An exposed alanine, set among the glutamates and aliphatic side chains of a helix, lies at the center of this nanobody's site on a Streptomyces excisionase. All structures and outcomes here are computed predictions rather than measurements, and real binding may differ.

Target sequence: MPSPLLTDIYAAALSVKQRPATVRKWVNRGELTHHGYDHRRRVVVDLEELQALVIAKQTPQDVNAA

Starting nanobody: QLQLVESGGGLVQAGGSMRLSCAASGTSRIYSMGWHRQAPGKQRELVAKILGGGPTYDDSVKGRFTISRDNTKNTVYLQMNSLKVEDTAVYYCAAVPVVYSARLYWGQGTQVTVSS

Backbone model:
């Protein structure tokens, strides 16, 4: 069973050097799972999923097999 | 941890079709799965991938190739139609798991040869 590491969108964005608006856009597009809201009504996301998303988006079109 | 096993490659005549499969085994949920290819003397390049927003294709294969994924089997497929000689390459499965130190994992590759 997966063990999500849930955090608010602002802490999540900081950890991957992105703006909160960018991470919010990914949630809105369905690229990142919406895990509800915290007590401050911030969007909550899975940090491990966010890190995987960032790696997946960085996969270049002309990457050589190392 | 994560192992990717491709199947379905081989020899096919130009204009034909072929379906590749890649099964993932291992630990975590898989965020992204996709296909890259490497022709002789060329760099490995993206063919198609599936991530949270849906599939993405290289322009050279749009309309001819279709990527799909069965999350219950952790398997990704590449349906290749209207094959051309220039599609000849080793096709590699790639995946990004949902783990803290995520990275791109590769399969062993499967040869696709398109003859005219």
């Amino acid at each position: 069973m997966p063990s999500p590491l849930l955090t608010d969108i602002y802490a999540a964005a900081l950890s991957v050097k992105q703006r909160p608006a960018t991470v919010r856009k990914w949630v809105n597009r369905g690229e990142l799972t919406h895990h509800g809201y915290d007590h401050r009504r911030r969007v909550v996301v899975d940090l491990e999923e966010l890190q995987a998303l960032v790696i997946a988006k960085q996969t270049p079109q002309d990457v050589n097999a190392a | 941890q994560l192992q990717l096993v491709e199947s379905g490659g081989g020899l096919v005549q130009a204009g034909g079709s072929m379906r590749l499969s890649c099964a993932a085994s291992g630990t975590s949920r898989i965020y992204s799965m996709g296909w890259h290819r490497q022709a002789p003397g060329k760099q490995r390049e993206l063919v198609a991938k599936i991530l949270g927003g849906g599939p993405t294709y290289d322009d050279s294969v749009k309309g001819r190739f279709t990527i799909s994924r069965d999350n219950t089997k952790n398997t990704v497929y590449l349906q290749m139609n209207s094959l051309k000689v220039e599609d000849t390459a080793v096709y590699y499965c790639a995946a990004v798991p949902v783990v803290y130190s995520a990275r791109l994992y590769w399969g062993q590759g499967t040869q696709v040869t398109v003859s005219s």

Numbering is sequential along each chain, not by an antibody scheme. The alanine is target A52, and binder Y31 in CDR1 and V96 and A102 in CDR3 gather around it. Binder V98 rests against target E48 and E49, while K49 and L51 in CDR2 meet target A56. This design is the first lead.

## Variant 1: A102P

The CDR3 swap A102P ranks worse than the starting design. The original alanine sits against target A52, but the proline variant cannot be placed reliably, so its contacts offer no explanation.

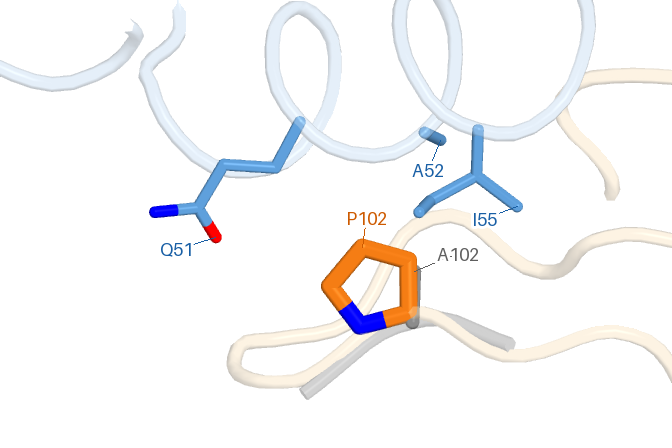
A102P overlaid on the earlier pose, with the old side chain gray, the new one orange and target Q51, A52 and I55 blue. In every panel, a dashed line is a polar contact in that particular model; the discussion ignores those that don't recur across predictions.

## Variant 2: Y31M

With Y31M in CDR1, the modelled interaction gets weaker. The tyrosine lies across target E49, A52, L53 and A56 and hydrogen-bonds to the backbone of target E31. The variant's placement is uncertain, but methionine has neither the flat ring nor the hydroxyl, a plausible reason for the loss.

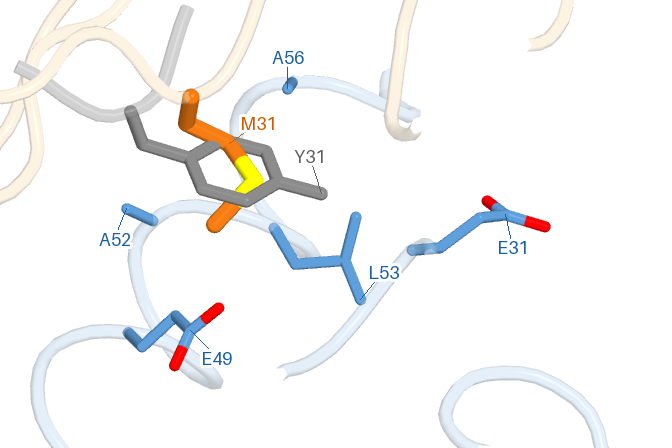
Y31M beside target E31, E49, A52, L53 and A56.

## Variant 3: R103M

R103M, in CDR3, is predicted to be strongly deleterious. The arginine only grazes target I55, and the variant has no dependable binding geometry. So slight a contact does not explain so large a drop.

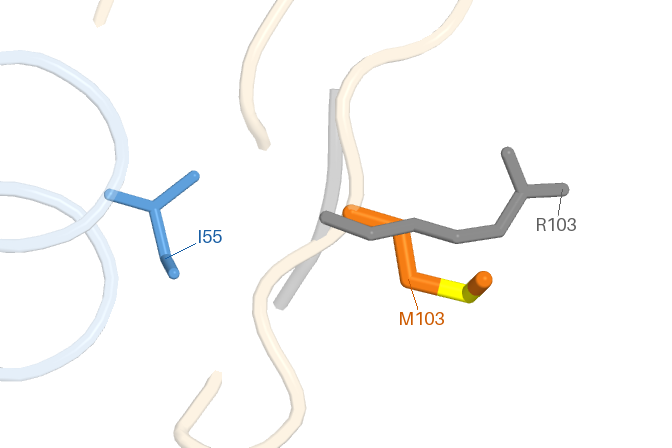
R103M overlaid on the earlier pose, near target I55.

## Variant 4: R29S

The variant carrying R29S in CDR1 is predicted to bind far worse. The arginine lies just within reach of target D46 and E49, and with serine the complex is poorly defined. Attraction between opposite charges needs no tight packing, so the arginine may help orient the binder toward this acidic patch.

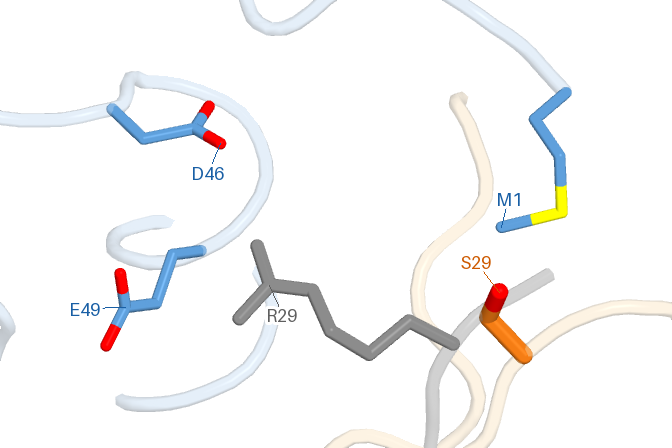
R29S with target M1, D46 and E49.

## Variant 5: Y31D/P97W

Y31D/P97W ranks far worse. Binder Y31 covers the target helix and P97 in CDR3 skims target A52, but their replacements leave no trustworthy arrangement to inspect. Aspartate may be repelled by target E31 and E49, and tryptophan may crowd the helix. The effects cannot be separated.

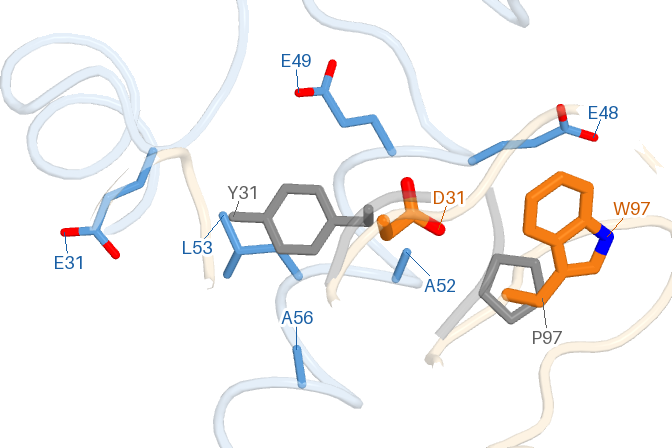
Y31D/P97W overlaid on the earlier pose, with target E31, E48, E49, A52, L53 and A56.

## Variant 6: L104Y

With L104Y in CDR3, the modelled interaction gets much stronger. Leucine only brushes target I55 and T59, whereas tyrosine settles against target I55 and P60 and hydrogen-bonds to the backbone of target A56 and Q58. The end of a helix leaves backbone groups available for bonding, so a ring tipped with a hydroxyl probably suits this partly nonpolar, partly polar spot. This variant becomes the current lead.

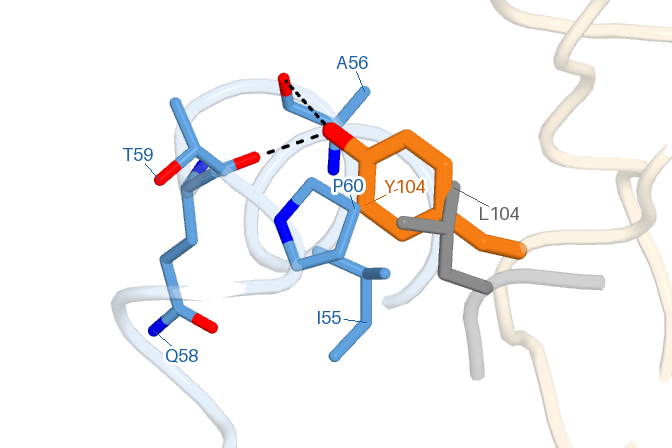
L104Y among target I55, A56, Q58, T59 and P60.

## Variant 7: R29K/Y31R

The CDR1 pair R29K/Y31R is predicted to bind far worse than the current lead. In the lead, binder R29 forms a salt bridge with target E49, which binder Y31 also touches. The variant's own contacts are uncertain. Lysine keeps the charge at 29 and arginine adds another at 31, suggesting that positive charge alone does not satisfy this acidic surface, though neither swap is tested separately.

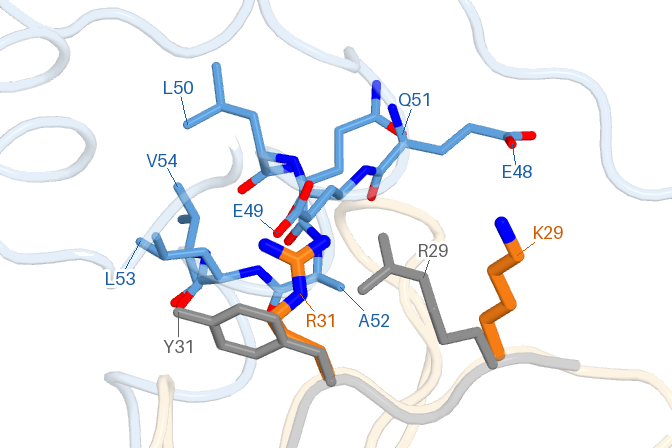
R29K/Y31R overlaid on the earlier pose, along target residues E48 to V54.

## Variant 8: Y31L

Y31L is predicted to be highly deleterious. Leucine still touches target A52 and L53 but gives up target E49, A56 and the hydrogen bond to the E31 backbone. The binder shifts, and its Y100 loses a backbone hydrogen bond with target E48. Hydrophobicity alone seems insufficient here, and tyrosine's reach and hydroxyl may hold the wider interface in register.

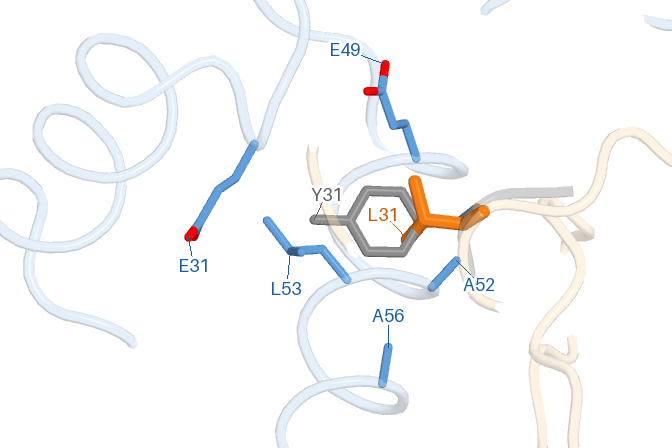
Y31L with target E31, E49, A52, L53 and A56.

## Variant 9: A102P

Made on the lead that carries Y104, A102P ranks better and is carried forward. Proline extends alanine's contact with target A52 to target Q51, and neighboring binder S101 gains a backbone hydrogen bond with that glutamine. The ring may stiffen CDR3 in a useful shape. Only L104Y separates this from variant 1, where the same swap ranks worse, so the benefit appears to depend on Y104 anchoring the loop.

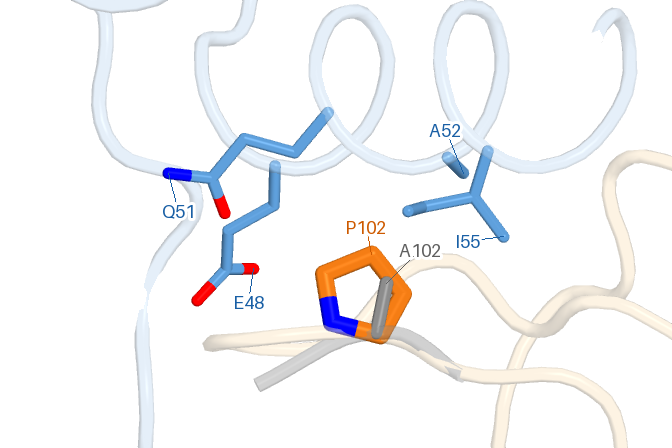
A102P against target E48, Q51, A52 and I55.

## Variant 10: P102Y

The modelled interaction gets much weaker with P102Y. Proline fits against target Q51 and A52, while the tyrosine variant finds no convincing placement. A large ring may not fit so close to the helix, and proline's restraint on the backbone is also gone.

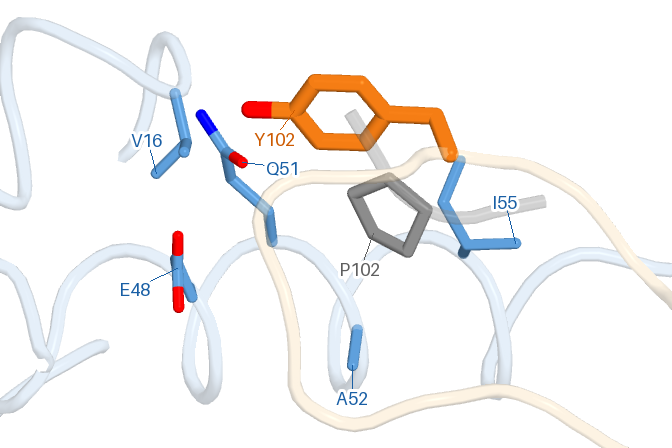
P102Y overlaid on the earlier pose, with target V16, E48, Q51, A52 and I55.

## Variant 11: Y104D

Y104D ranks far worse than the current lead. The new contacts cannot be read with confidence, but aspartate is probably too short and polar to cover target I55 and P60 or to reach the target backbone at A56 and Q58 as tyrosine does.

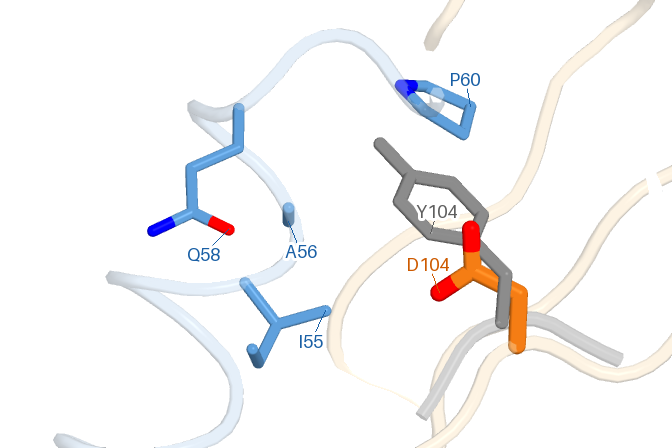
Y104D overlaid on the earlier pose, near target I55, A56, Q58 and P60.

## Variant 12: P102F

With P102F, the nanobody is predicted to bind much worse. Phenylalanine abandons proline's contacts with target Q51 and A52 and only glances off target I55. Binder S101 now touches target A52, but binder L51 leaves target A56, and the backbone hydrogen bonds joining binder Y100 and S101 to target E48 and Q51 disappear. The bulky ring seems to unseat the loop.

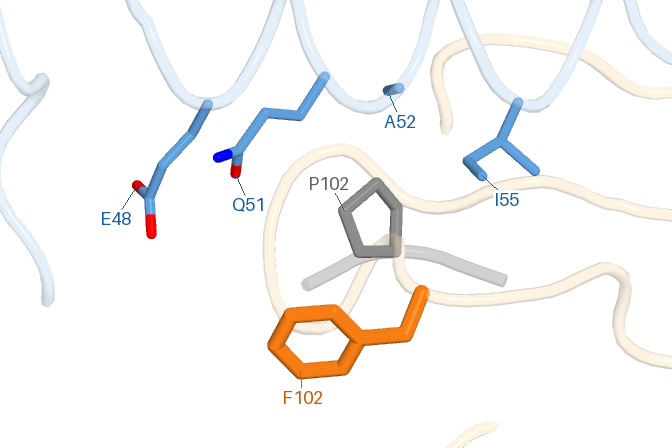
P102F with target E48, Q51, A52 and I55.

## Variant 13: P102V

The swap P102V is predicted to be strongly deleterious. Valine keeps the contacts with target Q51 and A52 and even adds target I55, yet binder Y100 and S101 again lose their backbone hydrogen bonds. This suggests that loop shape matters more at 102 than extra nonpolar contact.

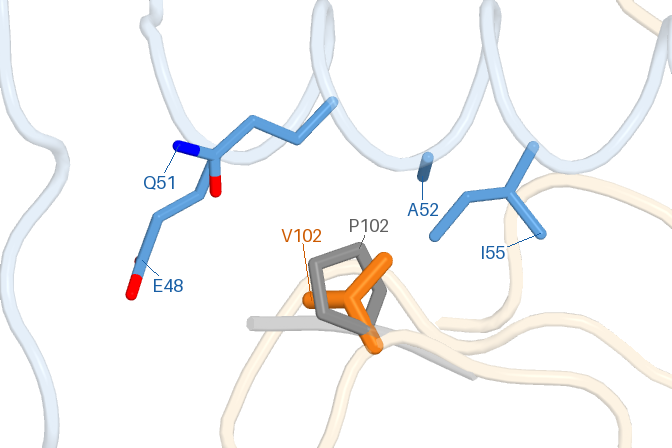
P102V beside target E48, Q51, A52 and I55.

## Variant 14: Y31K/Y104W

Under Y31K/Y104W, the modelled interaction gets weaker. Lysine keeps the bond to the target E31 backbone and most of tyrosine's packing, adding a salt bridge with target E49 but missing target A56. Tryptophan lies against target A56 and P60 and bonds to the target backbone at I55 instead of A56 and Q58.

Elsewhere, binder R29 switches from target E49 to D46, binder L51 gains target L53, and binder S101 loses its bond with target Q51. The new contacts apparently do not repay those lost, but the cost cannot be assigned to either swap.

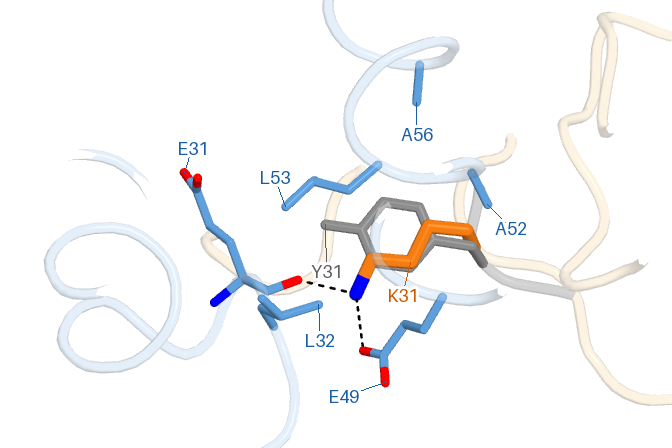
Y31K with target E31, L32, E49, A52, L53 and A56.

## Variant 15: G52Y/S101N

G52Y/S101N is predicted to be beneficial, and both swaps pass into the current lead. In CDR2, glycine hardly reaches target G30 and E31, whereas tyrosine rests against target E31 and E49. In CDR3, asparagine keeps the backbone hydrogen bond that serine makes with target Q51. Binder R29 also gains a salt bridge with target D46. A ring covering the glutamates' methylene groups is a plausible source of the gain, though neither swap is isolated.

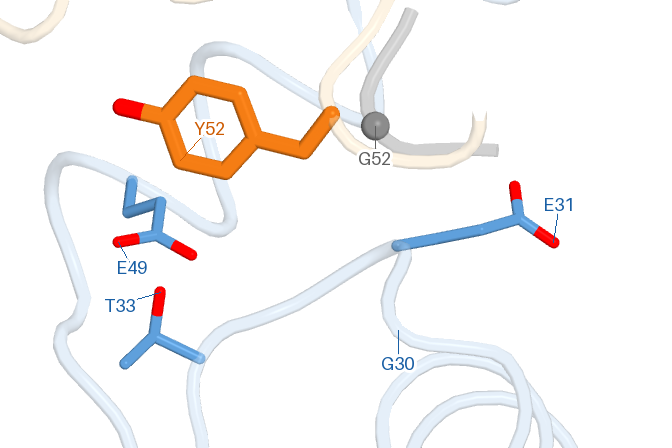
G52Y near target G30, E31, T33 and E49.

## Variant 16: R103T

R103T is predicted to be neutral, and the lead keeps its arginine. Both side chains graze target I55. Threonine also brushes target V63, which binder Y104 now contacts. Positive charge at 103 thus seems dispensable in this background, and the large loss with methionine in the starting design remains unexplained.

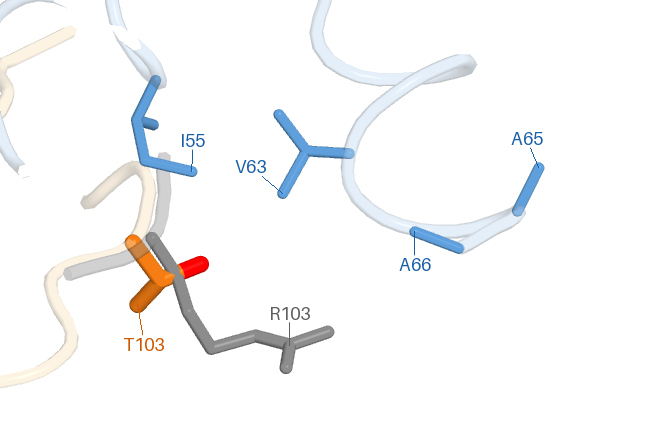
R103T with target I55, V63, A65 and A66.

## Variant 17: M33W/N101G

The combination M33W/N101G ranks worse. Position 33 in CDR1 makes no lasting contact with the target as either residue. Glycine at 101 loses the backbone hydrogen bond with target Q51, and binder Y100 loses its own with target E48. Glycine may loosen CDR3, but an indirect effect of the bulky tryptophan is also possible.

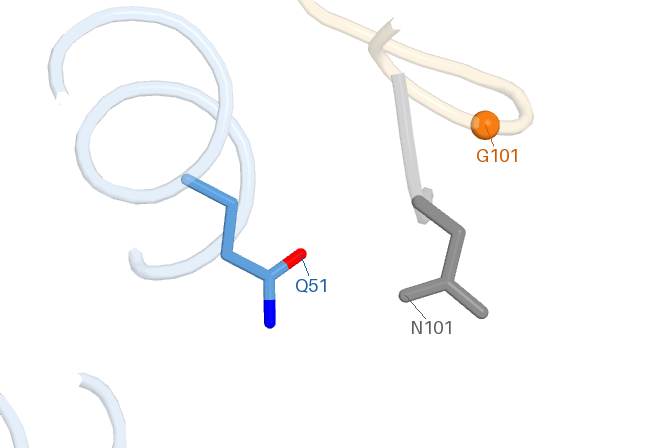
N101G beside target Q51.

## The resulting design

The best design overall is variant 15, which carries G52Y/S101N/A102P/L104Y. It ranks far better than the start, and its interface is predicted with confidence.

Final nanobody: QLQLVESGGGLVQAGGSMRLSCAASGTSRIYSMGWHRQAPGKQRELVAKILYGGPTYDDSVKGRFTISRDNTKNTVYLQMNSLKVEDTAVYYCAAVPVVYNPRYYWGQGTQVTVSS

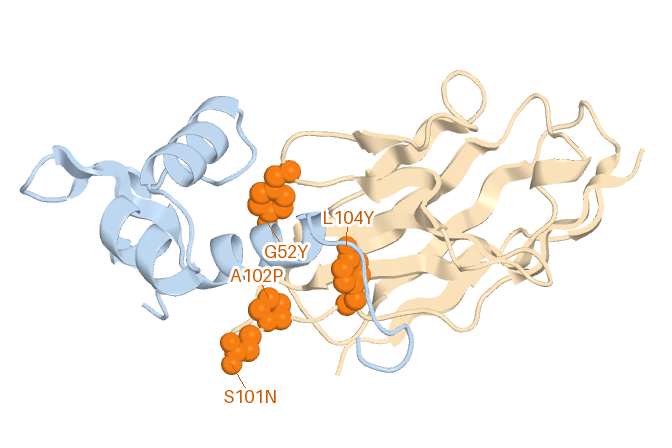
The whole final complex, with the target pale blue, the binder pale orange and side chains that differ from the start as orange spheres.

## What this target wants

The predictions favor tyrosines at binder positions 31 and 104, each laying a ring on the target and hydrogen-bonding to its backbone. Binder V96 and V98 cover the helix, while Y100 and N101 make backbone hydrogen bonds with target E48 and Q51. Proline is preferred at 102 once Y104 is present, probably because it shapes that loop.

Around this core, the models favor arginine at 29 facing target D46 and E49, and tyrosine at 52 against target E31 and E49, the latter tested only alongside S101N. Binder K49 and L51 meet target A56, and framework H36 and W106 cover target P60, though none of these is varied.

The predictions argue against aliphatic or charged replacements for Y31, leucine or aspartate at 104, serine at 29, and aromatic residues or valine at 102. Position 103 accepts threonine in the final background but fares badly with methionine in the starting one. Added contacts do not improve the ranking in any variant that loses CDR3's backbone hydrogen bonds to the helix.